The target is 3-dehydroquinate dehydratase from Basidiomycota.

Target sequence: MTITWLPEVVQPIDGVKNTPQLDTVLLLRGAGHNLAQEIPEGTNDADLTPVQAIERDTAVFAESLGLKLVAAQSNIEGNLINHLHAARQYGAVVFSPGAYCFSSWSLYDAVAAIKTPVIEVHINNWHAKNDNRKSVMAAVCAGVIVGCGPVGYQMALLRAKELIDEKKRETKH

Starting minibinder: HSDQQYDVHVRREVNGKPVPPYTVRFLRESAEILRDRLIRLAERYGWQNLTVEIRPYDPADAS

Backbone model:
Amino acid sequence: MTITWLPEVVQPIDGVKNTPQLDTVLLLRGAGHNLAQEIPEGTNDADLTPVQAIERDTAVFAESLGLKLVAAQSNIEGNLINHLHAARQYGAVVFSPGAYCFSSWSLYDAVAAIKTPVIEVHINNWHAKNDNRKSVMAAVCAGVIVGCGPVGYQMALLRAKELIDEKKRETKH
Amino acid sequence: HSDQQYDVHVRREVNGKPVPPYTVRFLRESAEILRDRLIRLAERYGWQNLTVEIRPYDPADAS
Repeated sequence: MTITWLPEVVQPIDGVKNTPQLDTVLLLRGAGHNLAQEIPEGTNDADLTPVQAIERDTAVFAESLGLKLVAAQSNIEGNLINHLHAARQYGAVVFSPGAYCFSSWSLYDAVAAIKTPVIEVHINNWHAKNDNRKSVMAAVCAGVIVGCGPVGYQMALLRAKELIDEKKRETKH
Repeated sequence: HSDQQYDVHVRREVNGKPVPPYTVRFLRESAEILRDRLIRLAERYGWQNLTVEIRPYDPADAS
């Protein structure tokens, strides 16, 4: 069971001319996700780091839903923008932007520019700790999952599957 | 009918202590898939006293 990792740096693309890969979902992780992953509570897998355990569990669940999972991570806003633009070729994006969600109108614009549904995920509940922060991109996402722990990624995949199946029903007519 | 949404309300304990519950919303089939997944993850992650309630969502009750 493997995740297909994309390069961190991708070139800007001028549209997607191939048939969209509706059963492919991009797992995109933003600033700090290379080091600042929350340790999964109670993990019993001694052979994996907490980040690796989350990635494995997410990939296993994607496969169980009939989805292909591709992944990218970057601390650099421009790389995230290019990945979002390229995701026009996929059925959905599961996006954990980290702190960029509170300040990046450029990521807001990138999400708003694509028809691919984006589901915003945060494993921690920032509402419990801060009184004035809110995600600027949430309004253009197809869904937001906050504070559900590491399983939040799998919840996002499940919502992605729902949206992809709805899209397939619409296009079969 | 196939568009009826359901609230999935989740409570659990971690390291012997209750953690804040959460509610997420899905269609019926997805709500059941999520419940089954949470049960399996409870074993992997060592959650205690897991409860998962699935109830129909009624927008009229969201006043």

All structures and binding outcomes here are computed predictions, untested by experiment.

## Design 1: Arg37Phe

Arg37Phe strengthened predicted binding relative to the starting design. In the binder's first helix, Arg37 had rested against target Phe61 and hydrogen-bonded to target Gln154 and the backbone of Asp57. Phenylalanine gave up those bonds and packed against target Phe61, Val151 and Gln154. A neutral ring may have suited this partly hydrophobic patch better than a long, charged side chain. This design became the reference, the best so far and the base for further mutations.

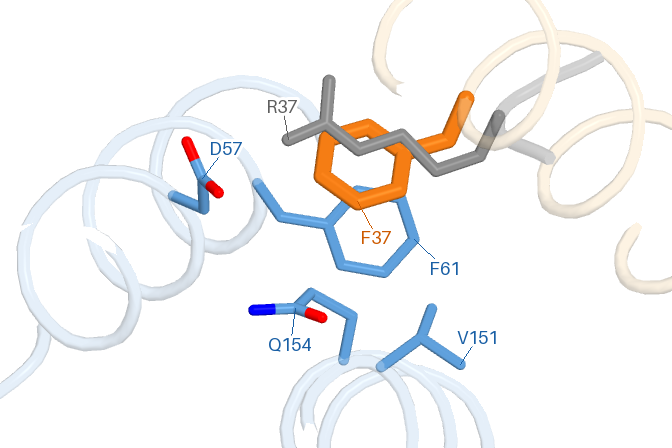
Arg37Phe with target Asp57, Phe61, Val151 and Gln154, showing the old side chain in gray, the new one in orange and target residues in blue. These views use one predicted model apiece and draw its polar contacts as dashes; some don't hold up in repeat predictions, and the text doesn't count them.

## Design 2: Leu34Asn and Leu38Glu

For Leu34Asn with Leu38Glu, the prediction was far worse than for the reference. These helix leucines had met hydrophobic target residues, Leu34 lying against Met155 and Leu38 grazing Val151. The variant could not be placed reliably on the target. Burying polar groups without partners is costly, which may explain the loss, although the two effects could not be separated. Both leucines stayed.

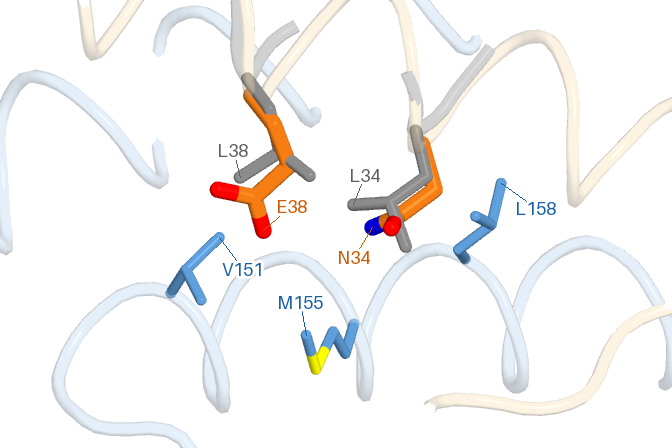
Leu34Asn and Leu38Glu overlaid on the reference pose, with target Val151, Met155 and Leu158.

## Design 3: Ser30Ala

Ser30Ala yielded a far looser predicted binder and was dropped. Ser30, in the same helix, had touched target Leu158 and Glu162 and hydrogen-bonded to the latter. With alanine, the binding mode became uncertain. Since alanine is serine without its hydroxyl, this single mutation suggested that the bond to Glu162 helped anchor the helix.

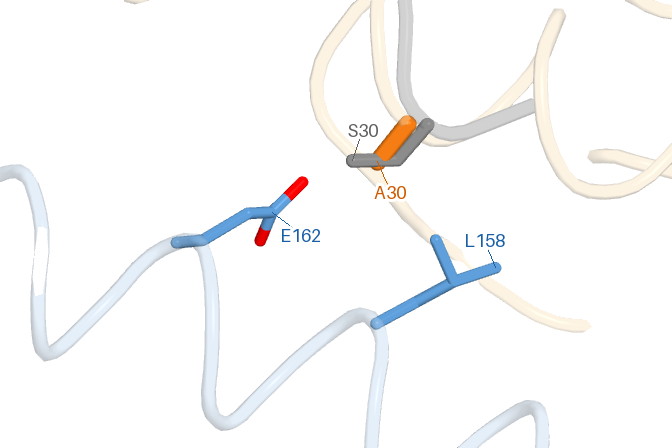
Ser30Ala beside target Leu158 and Glu162.

## Design 4: Val14Thr and Leu27Phe

Val14Thr with Leu27Phe weakened modelled binding, and neither was kept. Both binder positions lay in loops and retained their contacts: residue 14 sat against target Glu41, while residue 27 touched target Glu162 and hydrogen-bonded to it through the binder's backbone. The contacts did not explain the decline.

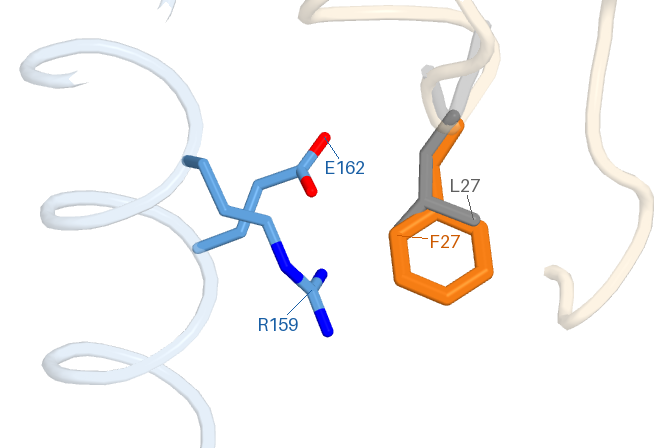
Leu27Phe with target Arg159 and Glu162.

## Design 5: Arg12His and Leu34Val

The computed verdict on Arg12His with Leu34Val was far worse. Binder loop residue Arg12 had only brushed target Glu41, whereas Leu34 had packed against target Met155. No dependable complex emerged. Valine is shorter than leucine and less favorable in a helix, so it may have filled the space poorly, though His12 could also have contributed. The reference stood.

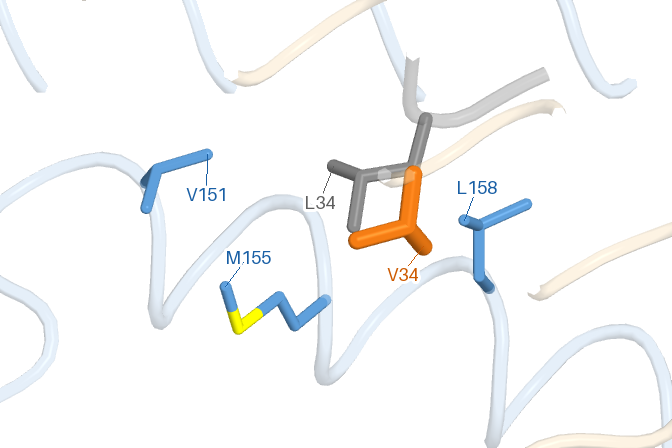
Leu34Val with target Val151, Met155 and Leu158.

## Design 6: Arg44Asn

Applied to the reference, Arg44Asn gave a looser predicted binder. The binder's Arg44, on the first helix, had sat near another positive charge, target Arg56. Asparagine removed that pairing, and the position made a backbone hydrogen bond to the target's Asn44. Both changes looked helpful, leaving the result unexplained by these contacts. Perhaps arginine's attraction to nearby target Asp57, its salt-bridge partner in the starting design, mattered more. Arg44 was retained.

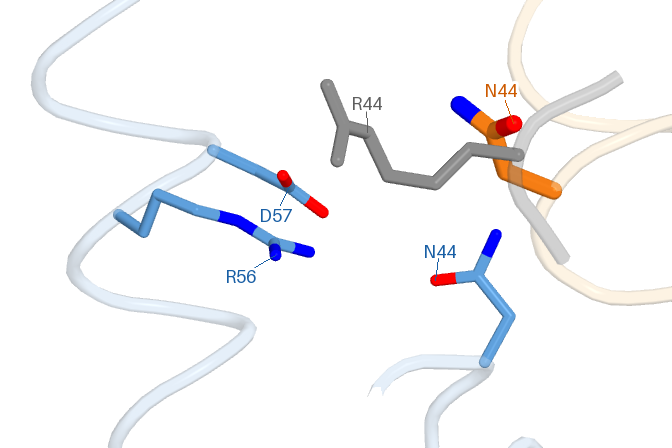
Binder mutation Arg44Asn with target Asn44, Arg56 and Asp57.

## Design 7: Ile33Val

Ile33Val greatly weakened predicted binding and was discarded. From the binder helix, Ile33 had reached a hydrophobic cluster of target Phe61, Leu65 and Leu158. Valine, one carbon smaller, still met Phe61 and Leu158 but lost Leu65. Hydrophobic character alone was apparently insufficient: the side chain also had to fill the available space.

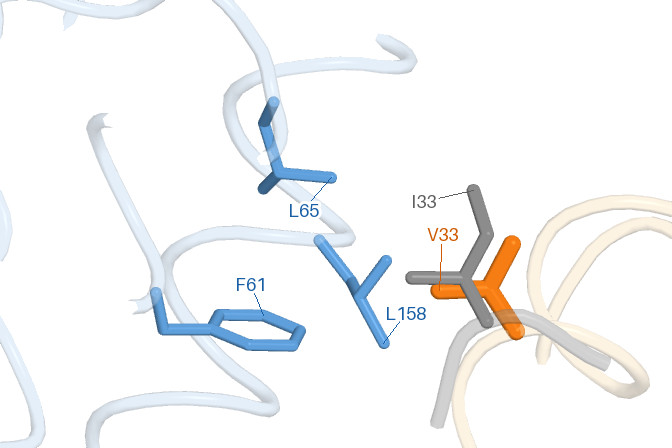
Ile33Val among target Phe61, Leu65 and Leu158.

## Design 8: Tyr22Ala and Phe26Met

Tyr22Ala with Phe26Met came out far worse in the prediction. On the binder's second strand, Tyr22 had covered target Cys148 and Met155, and Phe26 had covered target Met155, Leu158 and Arg159. Without the two rings, the binder had no well-defined placement. Lost packing around Met155 was a plausible cause, but could not be assigned to either mutation alone. Neither was adopted.

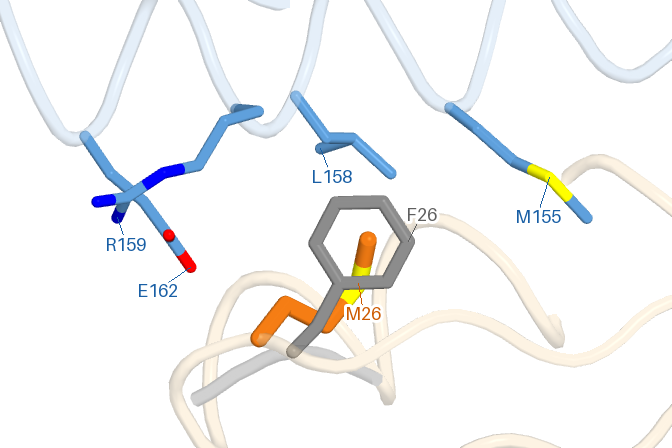
Phe26Met with target Met155, Leu158, Arg159 and Glu162.

## Design 9: Phe26Val and Ser30Met

Phe26Val with Ser30Met produced a binder expected to be far looser, so the reference was unchanged. Binder Phe26 and Ser30 had both contacted target Leu158, and the variant's pose was unresolved. Valine offered much less surface than the ring, while methionine put a bulky group where a hydroxyl had bonded to target Glu162. Either a gap or crowding could have followed.

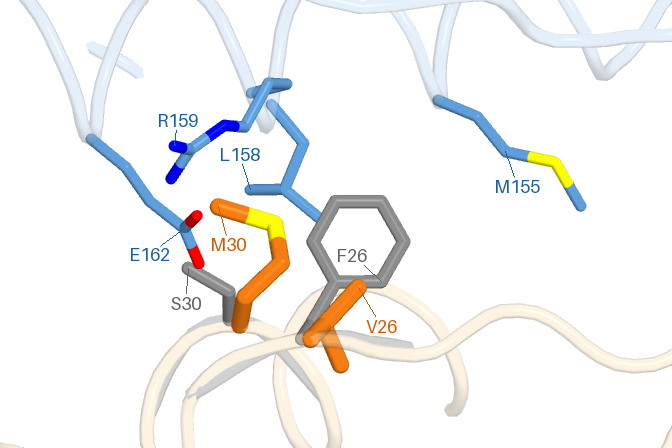
Phe26Val and Ser30Met overlaid on the reference pose, with target Met155, Leu158, Arg159 and Glu162.

## Design 10: Asn15Trp and Ile33Leu

Asn15Trp with Ile33Leu sharply weakened computed binding, and both were set aside. Binder loop residue Asn15 had made no consistent contact, while Ile33 had nestled among target Phe61, Leu65 and Leu158. The new contacts could not be established. Leucine matches isoleucine in size but branches differently, so shape may have mattered; alternatively, the large tryptophan may have disturbed its loop.

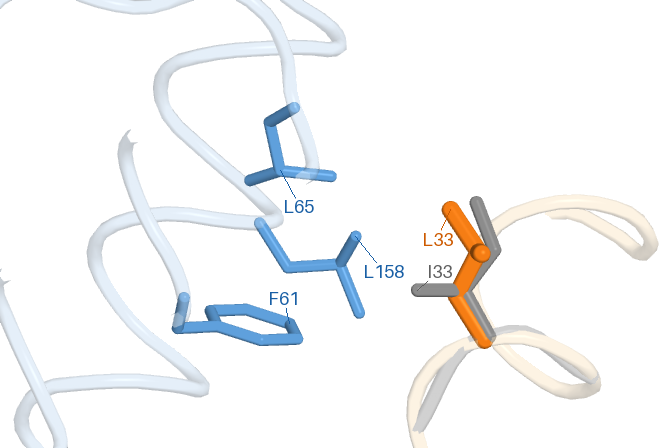
Ile33Leu overlaid on the reference pose, with target Phe61, Leu65 and Leu158.

## Design 11: Tyr22Glu and Ile33Trp

For Tyr22Glu with Ile33Trp, the modelled result was far worse. No convincing bound arrangement was found. Glutamate brought a charge to a strand position that had faced target Cys148 and Met155, and tryptophan may have overfilled the helix's site beside target Phe61 and Leu158. Either could have been responsible, and neither was kept.

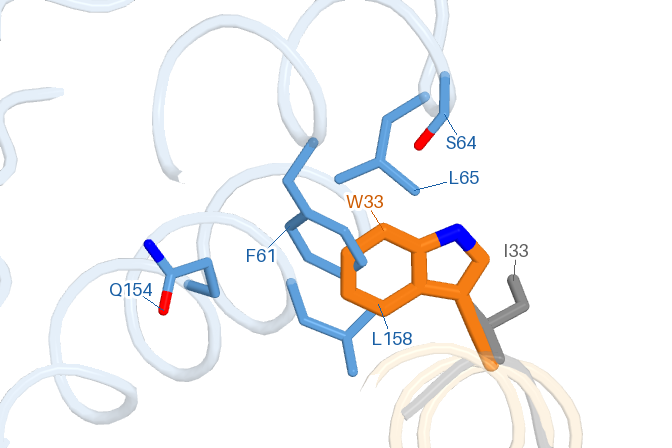
Ile33Trp overlaid on the reference pose, with target Phe61, Ser64, Leu65, Gln154 and Leu158.

## Design 12: His1Met and Phe37Gln

His1Met with Phe37Gln yielded a far tighter predicted binder, and both entered the reference. At the binder's N terminus, His1 had touched target Arg169, whereas Met1 had no lasting contact. Gln37 stayed against target Phe61, lost Val151 and hydrogen-bonded to Gln154.

Glutamine thus restored a bond that the original arginine had made, while remaining neutral like phenylalanine. That combination could explain the order of all three residues at this position, although the contribution of His1Met was not isolated.

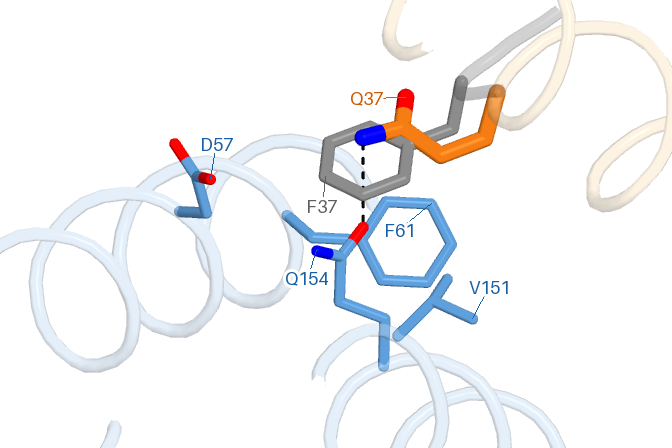
Phe37Gln with target Asp57, Phe61, Val151 and Gln154.

## Design 13: Leu34Gln

Leu34Gln severely weakened predicted binding and was rejected. Binder Leu34 had lain against target Met155; with glutamine, no trustworthy pose remained. Glutamine generally suits helices, so the likelier problem was a polar amide at a hydrophobic contact. This single mutation supported the suspicion about position 34 raised by designs 2 and 5.

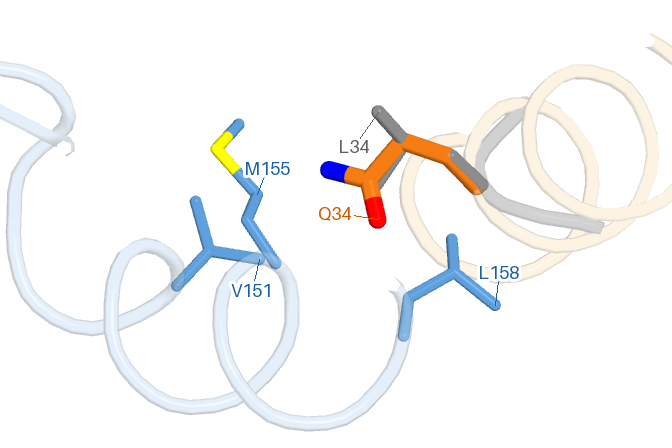
Leu34Gln overlaid on the reference pose, with target Val151, Met155 and Leu158.

## Design 14: Leu27Phe and Leu38Tyr

The prediction for Leu27Phe with Leu38Tyr was far worse, and the reference held. In the binder loop, Phe27 still touched target Glu162 but lost the backbone hydrogen bond. On the helix, Tyr38 kept target Val151 and added Met155, while binder Tyr22 gained a hydrogen bond to the backbone of target Cys148. The added contacts did not help overall, perhaps because the larger rings shifted the binder. Leu27Phe had now appeared in two poorer designs, though never alone.

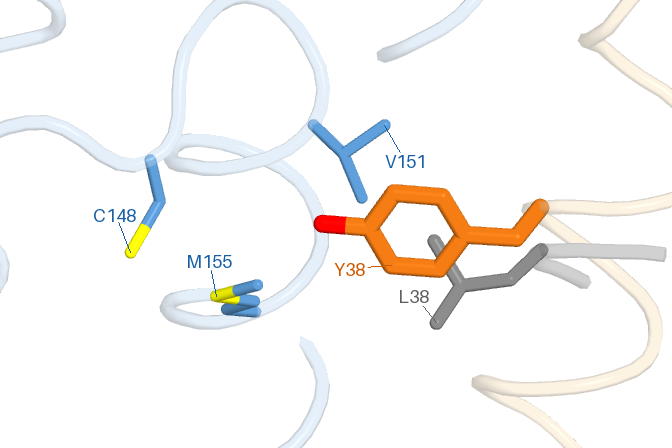
Leu38Tyr with target Cys148, Val151 and Met155.

## Design 15: Leu34Val and Arg44Gln

Leu34Val with Arg44Gln gave a much looser modelled binder and was not carried forward. In the current reference, Leu34 met target Met155, and Arg44 formed a salt bridge with target Asp57 despite the nearby Arg56. The variant's position on the target was uncertain. Shortening the hydrophobic side chain and removing the positive charge could each have undermined the helix's contacts.

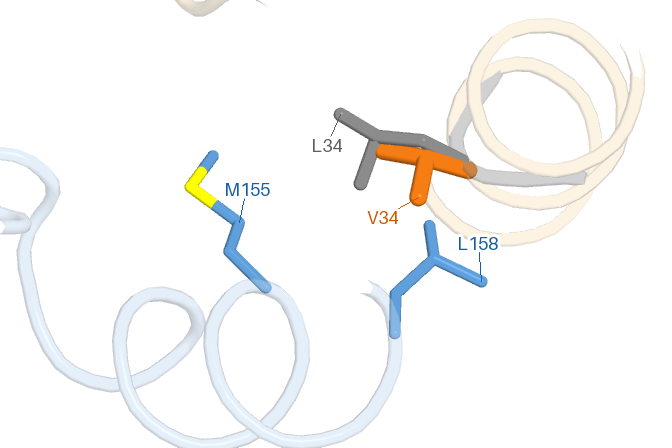
Leu34Val overlaid on the reference pose, with target Met155 and Leu158.

## Design 16: Tyr22Val and Glu43Gln

Tyr22Val with Glu43Gln strengthened predicted binding, and this design became the reference. Binder Val22 kept the contact with target Cys148 but no longer reached Met155. Helix position 43 made no persistent target contact before or after. The contacts offered no clear explanation. Valine's preference for strands might have helped, as might removing a negative charge, but neither mutation was tested separately.

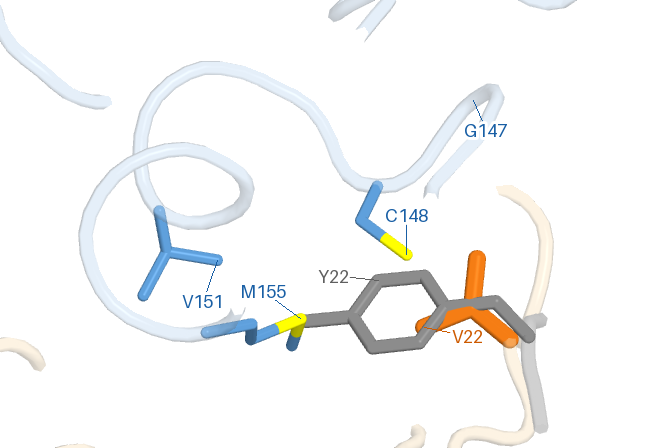
Tyr22Val with target Gly147, Cys148, Val151 and Met155.

## Design 17: Ser30Asp and Tyr45Phe

The computed outcome of Ser30Asp with Tyr45Phe was far worse, and neither was retained. The variant had no reliable docking geometry. Aspartate probably faced repulsion from target Glu162, the hydrogen-bond partner of Ser30. Further along the binder helix, Tyr45 had packed against target Gly42, Thr43, Asn44 and Asp57 and hydrogen-bonded to Arg56 and Asp57. Phenylalanine kept the ring but lacked the hydroxyl, so polar anchors at both ends of the helix may have been lost.

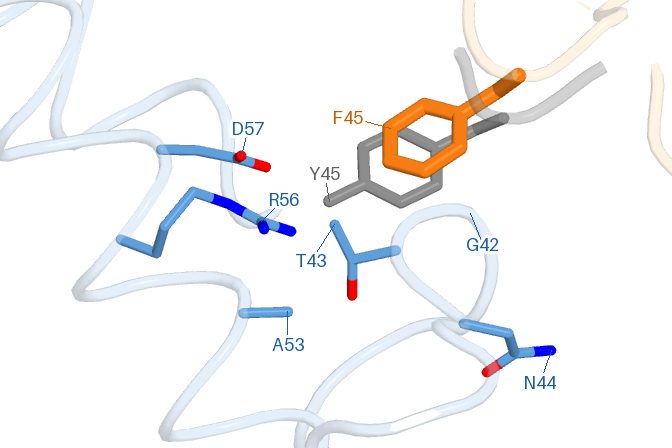
Tyr45Phe overlaid on the reference pose, with target Gly42, Thr43, Asn44, Ala53, Arg56 and Asp57.

## The final design

Design 16 was the best overall, with a confidently modelled interface and far better predicted binding than the start. Its net mutations were His1Met, Tyr22Val, Arg37Gln and Glu43Gln.

Final sequence: MSDQQYDVHVRREVNGKPVPPVTVRFLRESAEILRDQLIRLAQRYGWQNLTVEIRPYDPADAS

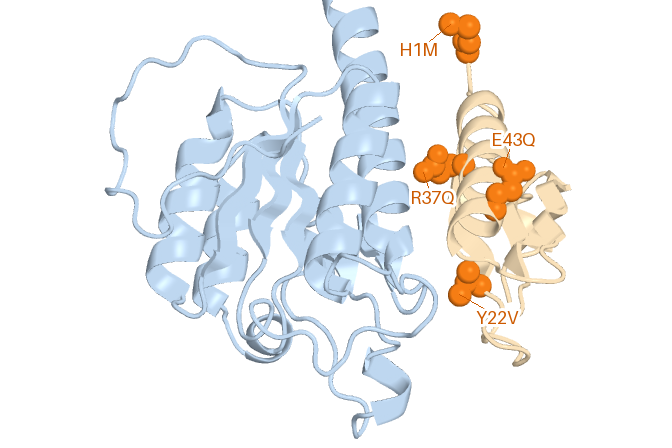
The final complex, with the target in pale blue, the binder in pale orange and side chains that differ from the start as orange spheres.

## What the predictions favored

The predictions favored closely fitted hydrophobic side chains over target Phe61, Val151, Met155 and Leu158. The binder supplied Val24 and Phe26 from its strand, and Ile33, Leu34, Leu38 and Leu41 from its helix. Single mutations gave the clearest support for isoleucine at 33 and leucine at 34, while evidence for Phe26 and Leu38 came from pairs. At 22, valine sufficed against target Cys148.

Around this core, the preferred binder had specific polar partners: Ser30 and the backbone of Leu27 for target Glu162, neutral Gln37 for target Gln154, and Tyr45 for target Arg56 and Asp57. Arginine was favored at binder position 44, although its salt bridge appeared in only some models and was absent from the final one.

The predictions argued against shortening Ile33, making Leu34 polar or removing the Ser30 hydroxyl. Less certainly, because the mutations were paired, they also disfavored losing the ring at 26, adding bulk at 27, 30, 33 or 38, placing an acidic residue at 22, 30 or 38, and removing the hydroxyl at 45.